Target, a DUF465 domain-containing protein from Desulfomicrobiaceae (possibly a single domain of it): MSTPNANASASNPDTTIVHLEREIAAFEHEQAQLLSRIRELRDAEAADSTLSHAAEIFALQQEKLRLDTEILFRRNKIRLLQSQWA

Starting binder, a 126-residue nanobody (VHH): QVQLVESGGGLVQAGGSLRLSCAVSGRISDRRAMGWFRQAPGKEREFVATIAWDDGSTLYADSVKGRFTISRDTAKNMVFLQMNSLKIEDTALYYCAVGLRLSGSLRRSPSLYLYWGQGTQVTVSS

The two are predicted to dock like this:
Amino acid sequence: MSTPNANASASNPDTTIVHLEREIAAFEHEQAQLLSRIRELRDAEAADSTLSHAAEIFALQQEKLRLDTEILFRRNKIRLLQSQWA
Amino acid sequence: QVQLVESGGGLVQAGGSLRLSCAVSGRISDRRAMGWFRQAPGKEREFVATIAWDDGSTLYADSVKGRFTISRDTAKNMVFLQMNSLKIEDTALYYCAVGLRLSGSLRRSPSLYLYWGQGTQVTVSS
Repeated sequence: MSTPNANASASNPDTTIVHLEREIAAFEHEQAQLLSRIRELRDAEAADSTLSHAAEIFALQQEKLRLDTEILFRRNKIRLLQSQWA
Repeated sequence: QVQLVESGGGLVQAGGSLRLSCAVSGRISDRRAMGWFRQAPGKEREFVATIAWDDGSTLYADSVKGRFTISRDTAKNMVFLQMNSLKIEDTALYYCAVGLRLSGSLRRSPSLYLYWGQGTQVTVSS
């Protein structure tokens, strides 16, 4: 098993920044998927005026906004860690 | 990147049982739901069952309620569908999917599932 020293190394700002960057990239990828699905649903509504996907679109938009918050939080943490080492 | 691989499909006699498995690679956050959907030839994809990743709460299509059970193993990143008392009309390609953890009937909507497996065939014979 890895040592307690590996855990101390895991709190190293460079390792933490890389983790945060990977999380941001994963969130951004998911946001692209959410936006693409919203576009599909809006196109379906435009093609058939009797359809409504309002509830689905709202849910996808709310998740996109939640991910905005997750990304902002992680970007701010990176800025703080970088300023402590600069 | 989430990838899903279904297994456990096959040929079974009416009244029989099968257990489907779905292995999920990549991150599954507490804000996700896992679903099983099915599609028979010439028909639209239909909701079967869904389970919330965070608390394990479930929803079922009326046509499978009491016969099918969805479950999850969060340690193994797996989702299962136990199918009992199978009927000829259960014949379909069964898909595992990952979507948004939502309350109510929205968890039934395939539009809210962003990642899909390739499917596993279930064939029920008389």

The site is helical, running from target H29 to L41 and from A55 to L67. It mixes nonpolar residues (L34, L41, A55, A59, L60) with acidic (E30, E56, E63) and basic ones (R37, R66). Binder CDR3 covers the nonpolar patch and hydrogen-bonds to target R37 through its backbone, while binder R32 in CDR1 forms salt bridges with target E30 and E63.

All structures, and all verdicts on whether binding rises, falls or holds, come from computation rather than measurement. Each variant is built on and compared with the reference, the best design so far. Mutations are always in the binder, and numbering is sequential along each chain, not by an antibody scheme.

## Variant 1

R31->E/L112->N/Y113->R is predicted to bind far more weakly. In the reference, binder R31 lies against target R66, L112 rests on target E56 and L60, and the Y113 backbone hydrogen-bonds to target R37. The variant has no reliable pose. Glutamate should suit the nearby positive charge, but any benefit may be outweighed by putting a polar asparagine on target L60 and an arginine near target R37.

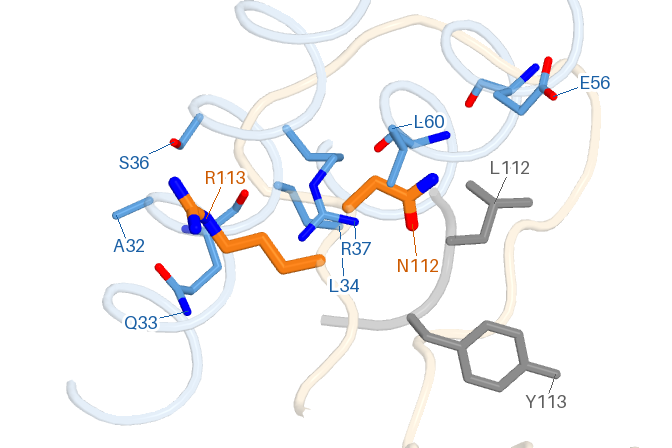
L112->N/Y113->R overlaid on the reference pose near target R37, E56 and L60, with old side chains gray, new ones orange and target residues blue. The close-ups each come from a single predicted structure, whose polar contacts are dashed; only those that persist from model to model count as bonds in the text.

## Variant 2

S111->Q/L112->H is far inferior by the score, and the model cannot place it with confidence. Binder S111 sits against target L41, with its backbone bonded to target R37. Glutamine may crowd that spot, while histidine offers target L60 a more polar surface than leucine does.

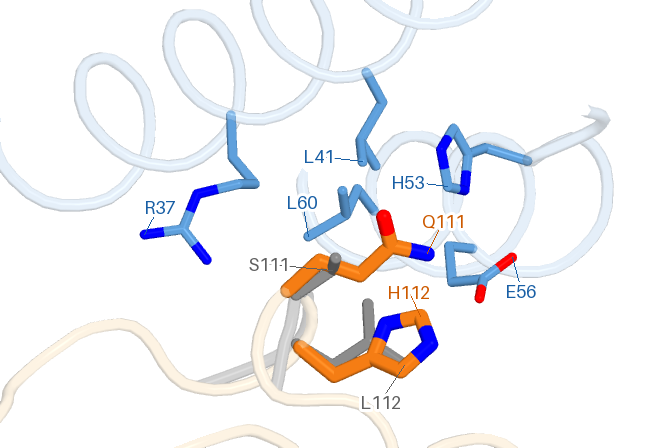
S111->Q/L112->H overlaid on the reference pose, with target R37, L41, E56 and L60.

## Variant 3

By the model, L106->R/L114->E is much less likely to bind. Binder L106 covers target A55 and E56, and L114 lies on target L34 and R37. Both new charges have opposite charges nearby, yet no dependable pose emerges. The leucines' nonpolar contact may be worth more than those possible salt bridges.

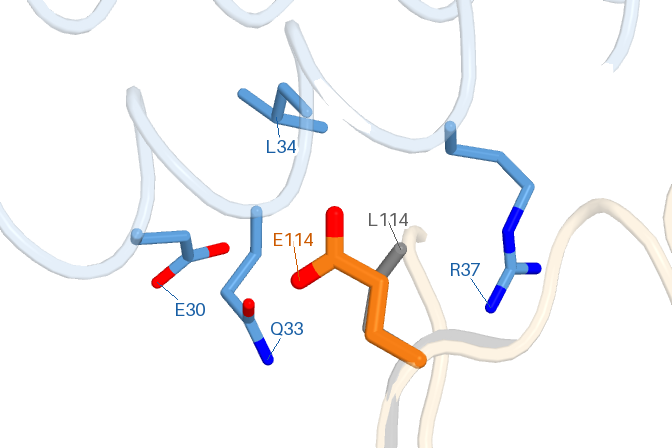
L114->E overlaid on the reference pose, with target E30, Q33, L34 and R37.

## Variant 4

S111->V/L114->V is predicted to impair binding severely, and its pose is uncertain. Valine at 111 puts a branch beside the backbone that bonds to target R37, while valine at 114 may be too short to reach target L34. Either could be responsible.

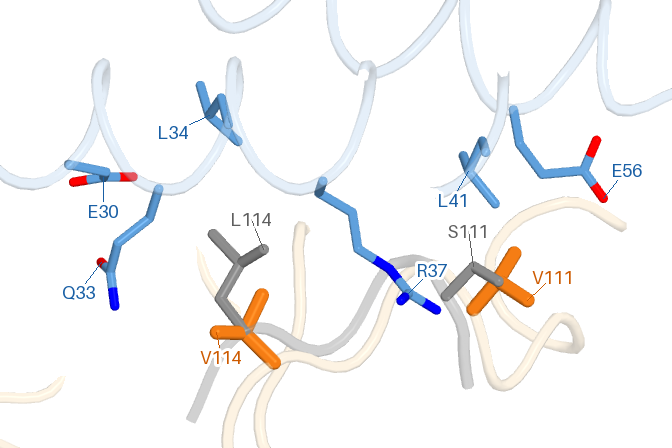
S111->V/L114->V, with target L34, R37, L41 and E56.

## Variant 5

S109->R/L114->Y scores as far inferior, with no trustworthy pose. Binder S109 only grazes target E56, and a long arginine may not fit there despite the complementary charge. Tyrosine enlarges the side chain facing target L34 and R37, but its own effect cannot be separated out.

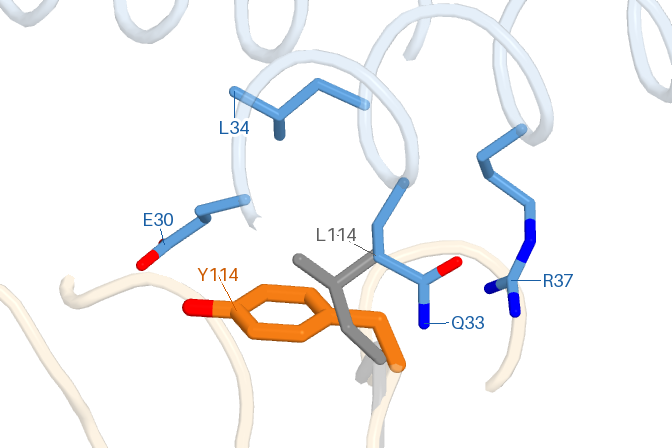
L114->Y overlaid on the reference pose, with target E30, Q33, L34 and R37.

## Variant 6

R31->T/L102->F is predicted to bind more weakly. Threonine removes the like-charge pairing with target R66 but scarcely reaches that residue. Phenylalanine rests on target A59 just as leucine does, finding no new partner. Target E56 gains contact with binder S111 and loses it with binder L106. Thinner packing at target R66 or the shift in CDR3 may explain the decline.

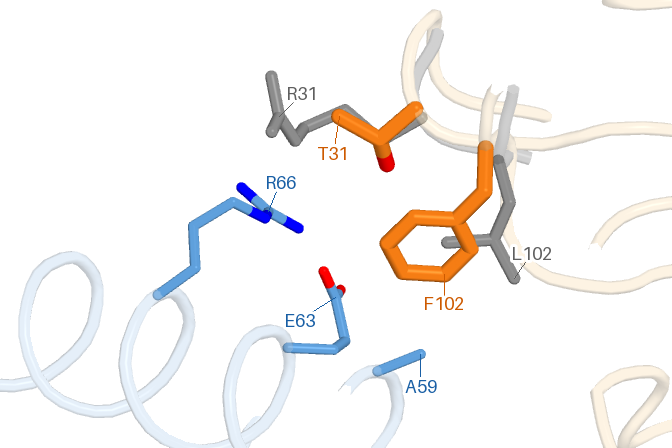
R31->T/L102->F, with target A59, E63 and R66.

## Variant 7

R32->G/L112->M is much less likely to bind, by the model, and has no settled pose. Glycine cannot make the salt bridges to target E30 and E63, a plausible main cause. Methionine keeps position 112 nonpolar, though its longer, flexible chain may fit target E56 and L60 differently.

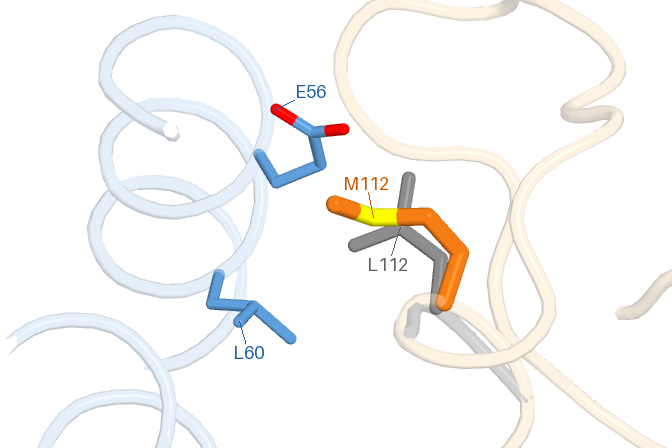
L112->M overlaid on the reference pose, with target E56 and L60.

## Variant 8

L112->I/Y115->P is inferior by the score, and its placement is unreliable. Isoleucine reshapes the side chain on target E56 and L60. Binder Y115 only brushes target H29, E30 and Q33, so little contact is at stake, but proline may distort the backbone at the end of CDR3.

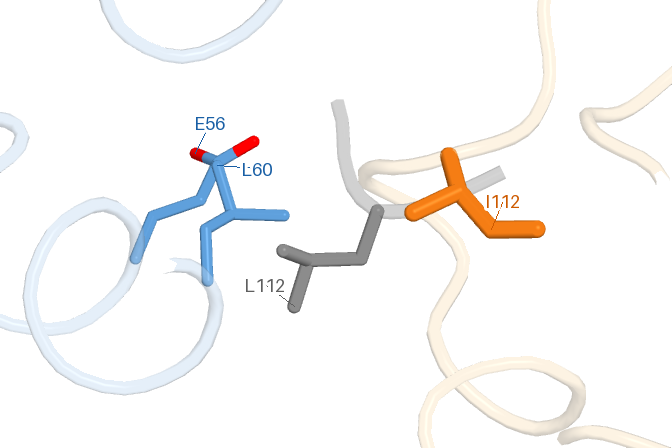
L112->I, with target E56 and L60.

## Variant 9

R31->Y/S111->G is predicted to improve binding and becomes the reference. Tyrosine keeps the packing on target R66 without arginine's repelling charge. Glycine gives up contact with target L41 but retains the backbone hydrogen bond to target R37, and binder S109 now settles against target E56. Relief of repulsion and a closer-fitting loop are both plausible contributions.

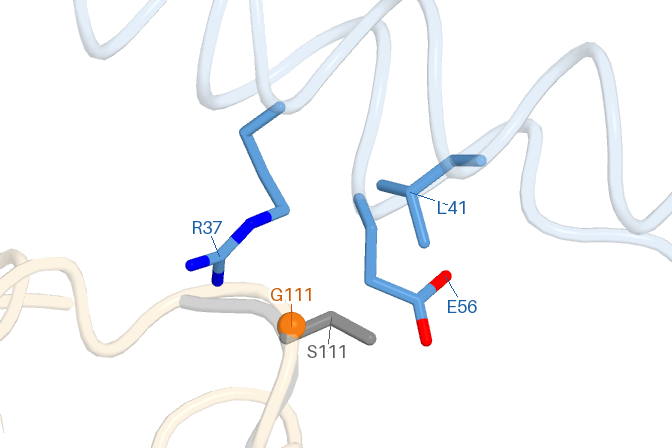
S111->G, with target R37, L41 and E56.

## Variant 10

With S105->Y/S109->N, the binder is predicted to bind far more weakly and has no reliable pose. Binder S105 has no lasting target contact, whereas S109 both touches and hydrogen-bonds to target E56. Asparagine may not reproduce the geometry of that small hydroxyl, although tyrosine could also disturb the loop.

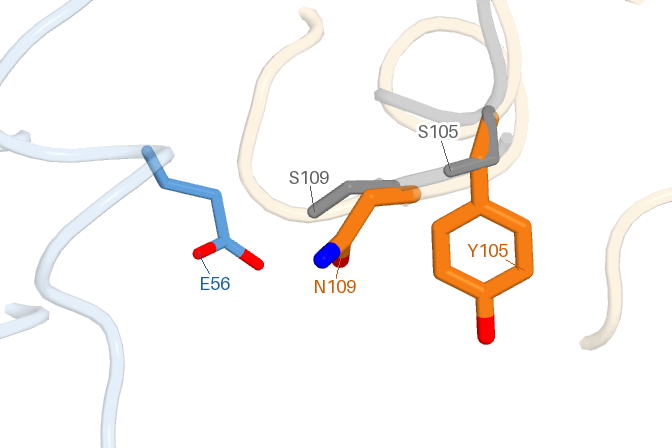
S105->Y/S109->N overlaid on the reference pose, with target E56.

## Variant 11

L112->V/L114->Y is superior by the score, and both mutations carry forward. Valine stays on target E56 but leaves L60. Tyrosine keeps contact with target L34, trades packing on R37 for E30 and Q33, and adds a hydrogen bond to E30. Binder R32 gains packing on target E63, while binder Y31 loses it on target R66.

L114->Y is also part of the much poorer variant 5. The difference suggests that arginine at 109 is the problem there, or that tyrosine needs the smaller residues now at 111 and 112.

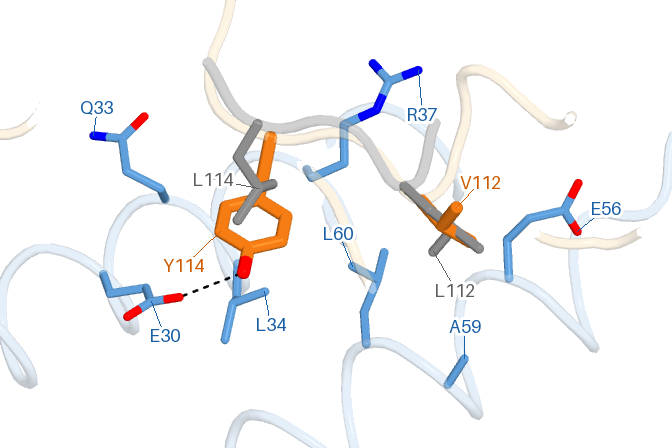
L112->V/L114->Y, with target E30, Q33, L34, R37, E56 and L60.

## Variant 12

S109->M/Y114->L/Y115->F is predicted to impair binding greatly, leaving the pose unresolved. Each mutation removes a hydroxyl. Those of binder S109 and Y114 can serve the hydrogen bonds to target E56 and E30, so their loss is the likelier cause. Phenylalanine keeps the ring of binder Y115, which by now lies against target H29, E30 and Q33.

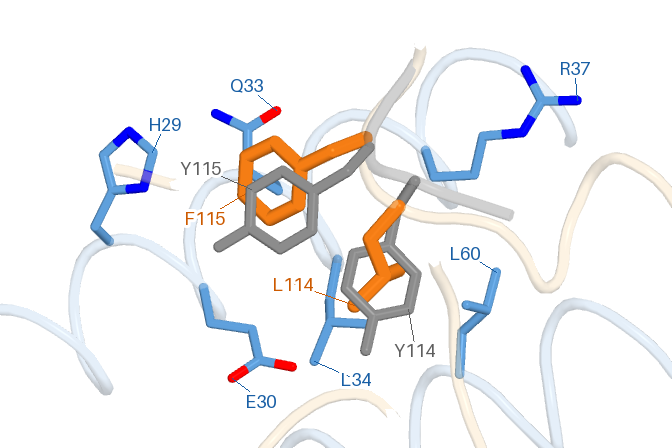
Y114->L/Y115->F overlaid on the reference pose, with target H29, E30, Q33, L34 and R37.

## Variant 13

The model finds G111->T/Y114->L much less likely to bind and gives it no firm pose. Threonine adds a branched side chain where the backbone meets target R37, echoing the valine of variant 4. Leucine cannot hydrogen-bond to target E30 and may no longer fill the space beside binder V112.

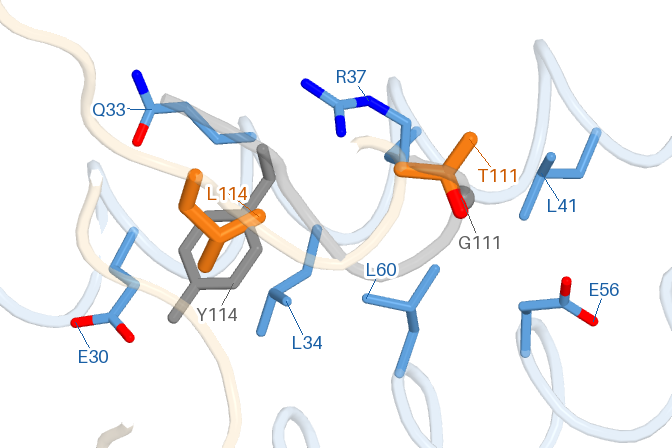
G111->T/Y114->L, with target E30, Q33, L34, R37 and L41.

## Variant 14

R27->Y/P110->A/Y115->S is predicted to bind more tightly and becomes the reference. Position 27 loses a salt bridge to target E23, and the tyrosine finds no steady partner. Alanine keeps the backbone hydrogen bond from 110 to target R37. Serine withdraws from target H29 and E30 and only skims Q33, while binder Y31 regains its packing on target R66. With more contact lost than gained, the contacts do not readily explain the improvement.

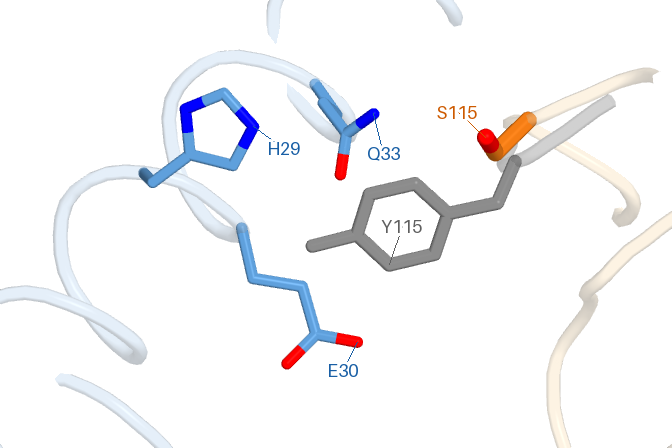
Y115->S, with target H29, E30 and Q33.

## Variant 15

By the score, L106->R/Y114->N is far inferior, and no convincing pose is found. As in variant 3, arginine replaces the leucine on target A55 and E56. Asparagine can form hydrogen bonds but lacks the reach and broad face of binder Y114, which here spans target E30, Q33, L34 and R37.

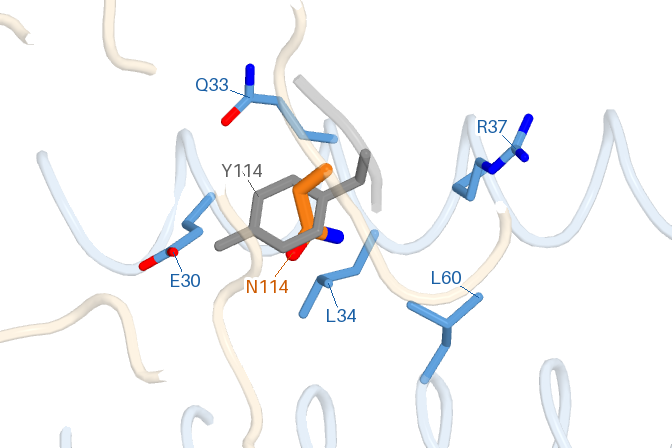
Y114->N overlaid on the reference pose, with target E30, Q33, L34 and R37.

## Variant 16

Y31->R/R32->Y/L102->I is predicted to bind much more weakly, with an uncertain pose. Moving the arginine from 32 to 31 forfeits the salt bridges to target E30 and E63 and puts a positive charge back on target R66. That probably matters more than the reshaped side chain on target A59, though the mutations are not tested separately.

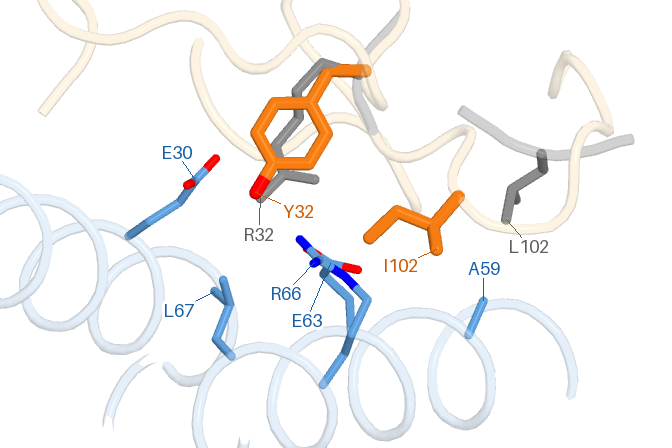
R32->Y/L102->I overlaid on the reference pose, with target E30, A59, E63 and R66.

## Variant 17

Y31->K/V112->L/Y113->W is far less likely to bind, by the model, and cannot be placed reliably. Lysine brings a like charge to target R66. Leucine at 112, beside target E56, may now crowd binder Y114, and tryptophan may displace the backbone that bonds to target R37.

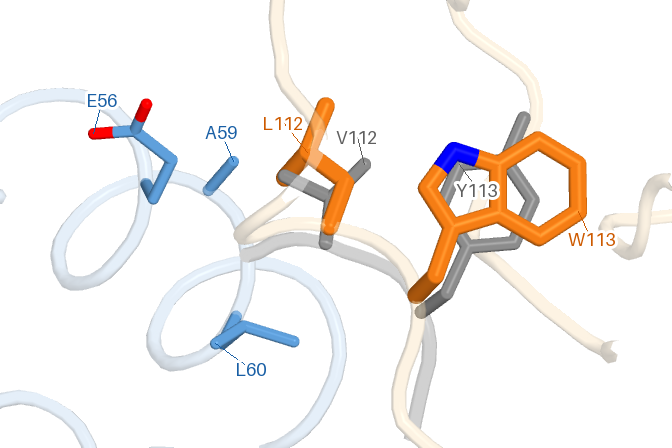
V112->L/Y113->W, with target E56, A59 and L60.

## The resulting design

The best design is variant 14, carrying R27->Y/R31->Y/P110->A/S111->G/L112->V/L114->Y/Y115->S. It is predicted to bind far more tightly than the start, and its modelled interface is moderately confident.

Final sequence: QVQLVESGGGLVQAGGSLRLSCAVSGYISDYRAMGWFRQAPGKEREFVATIAWDDGSTLYADSVKGRFTISRDTAKNMVFLQMNSLKIEDTALYYCAVGLRLSGSLRRSAGVYYSWGQGTQVTVSS

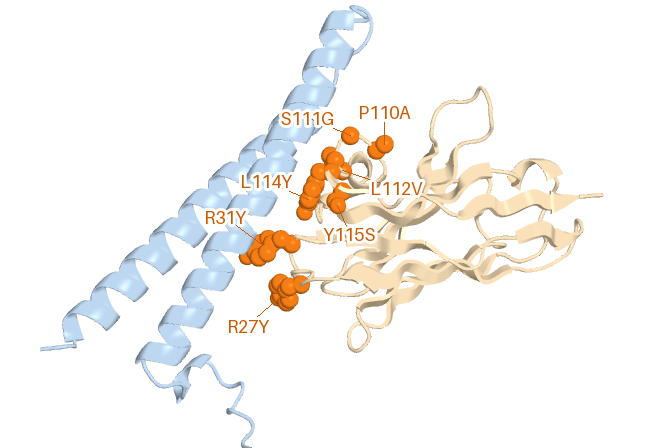
The whole final complex, with the target pale blue, the binder pale orange and side chains that differ from the start as orange spheres.

## What the target wants

Every variant combines mutations, so preferences at single positions are inferences. In CDR1, the predictions favor arginine at binder 32 to bridge target E30 and E63, and an uncharged aromatic at 31 to lie on target R66.

In CDR3, they favor keeping leucines at binder 100, 102 and 106 over target A55, E56, A59, L60 and E63. Small residues suit 109 to 112: serine to hydrogen-bond with target E56, then alanine, glycine and valine. The backbone at binder 110, 111 and 113 holds target R37. In that setting, tyrosine at 114 both covers target L34 and hydrogen-bonds to target E30. Binder 27 and 115 can give up their contacts.

The predictions argue against removing binder R32, returning a positive charge to 31, putting arginine at 106, enlarging 109 or 111, making 112 polar, and shortening Y114. A complementary charge nearby is not enough to recommend a mutation, since packing and loop fit appear to matter at least as much.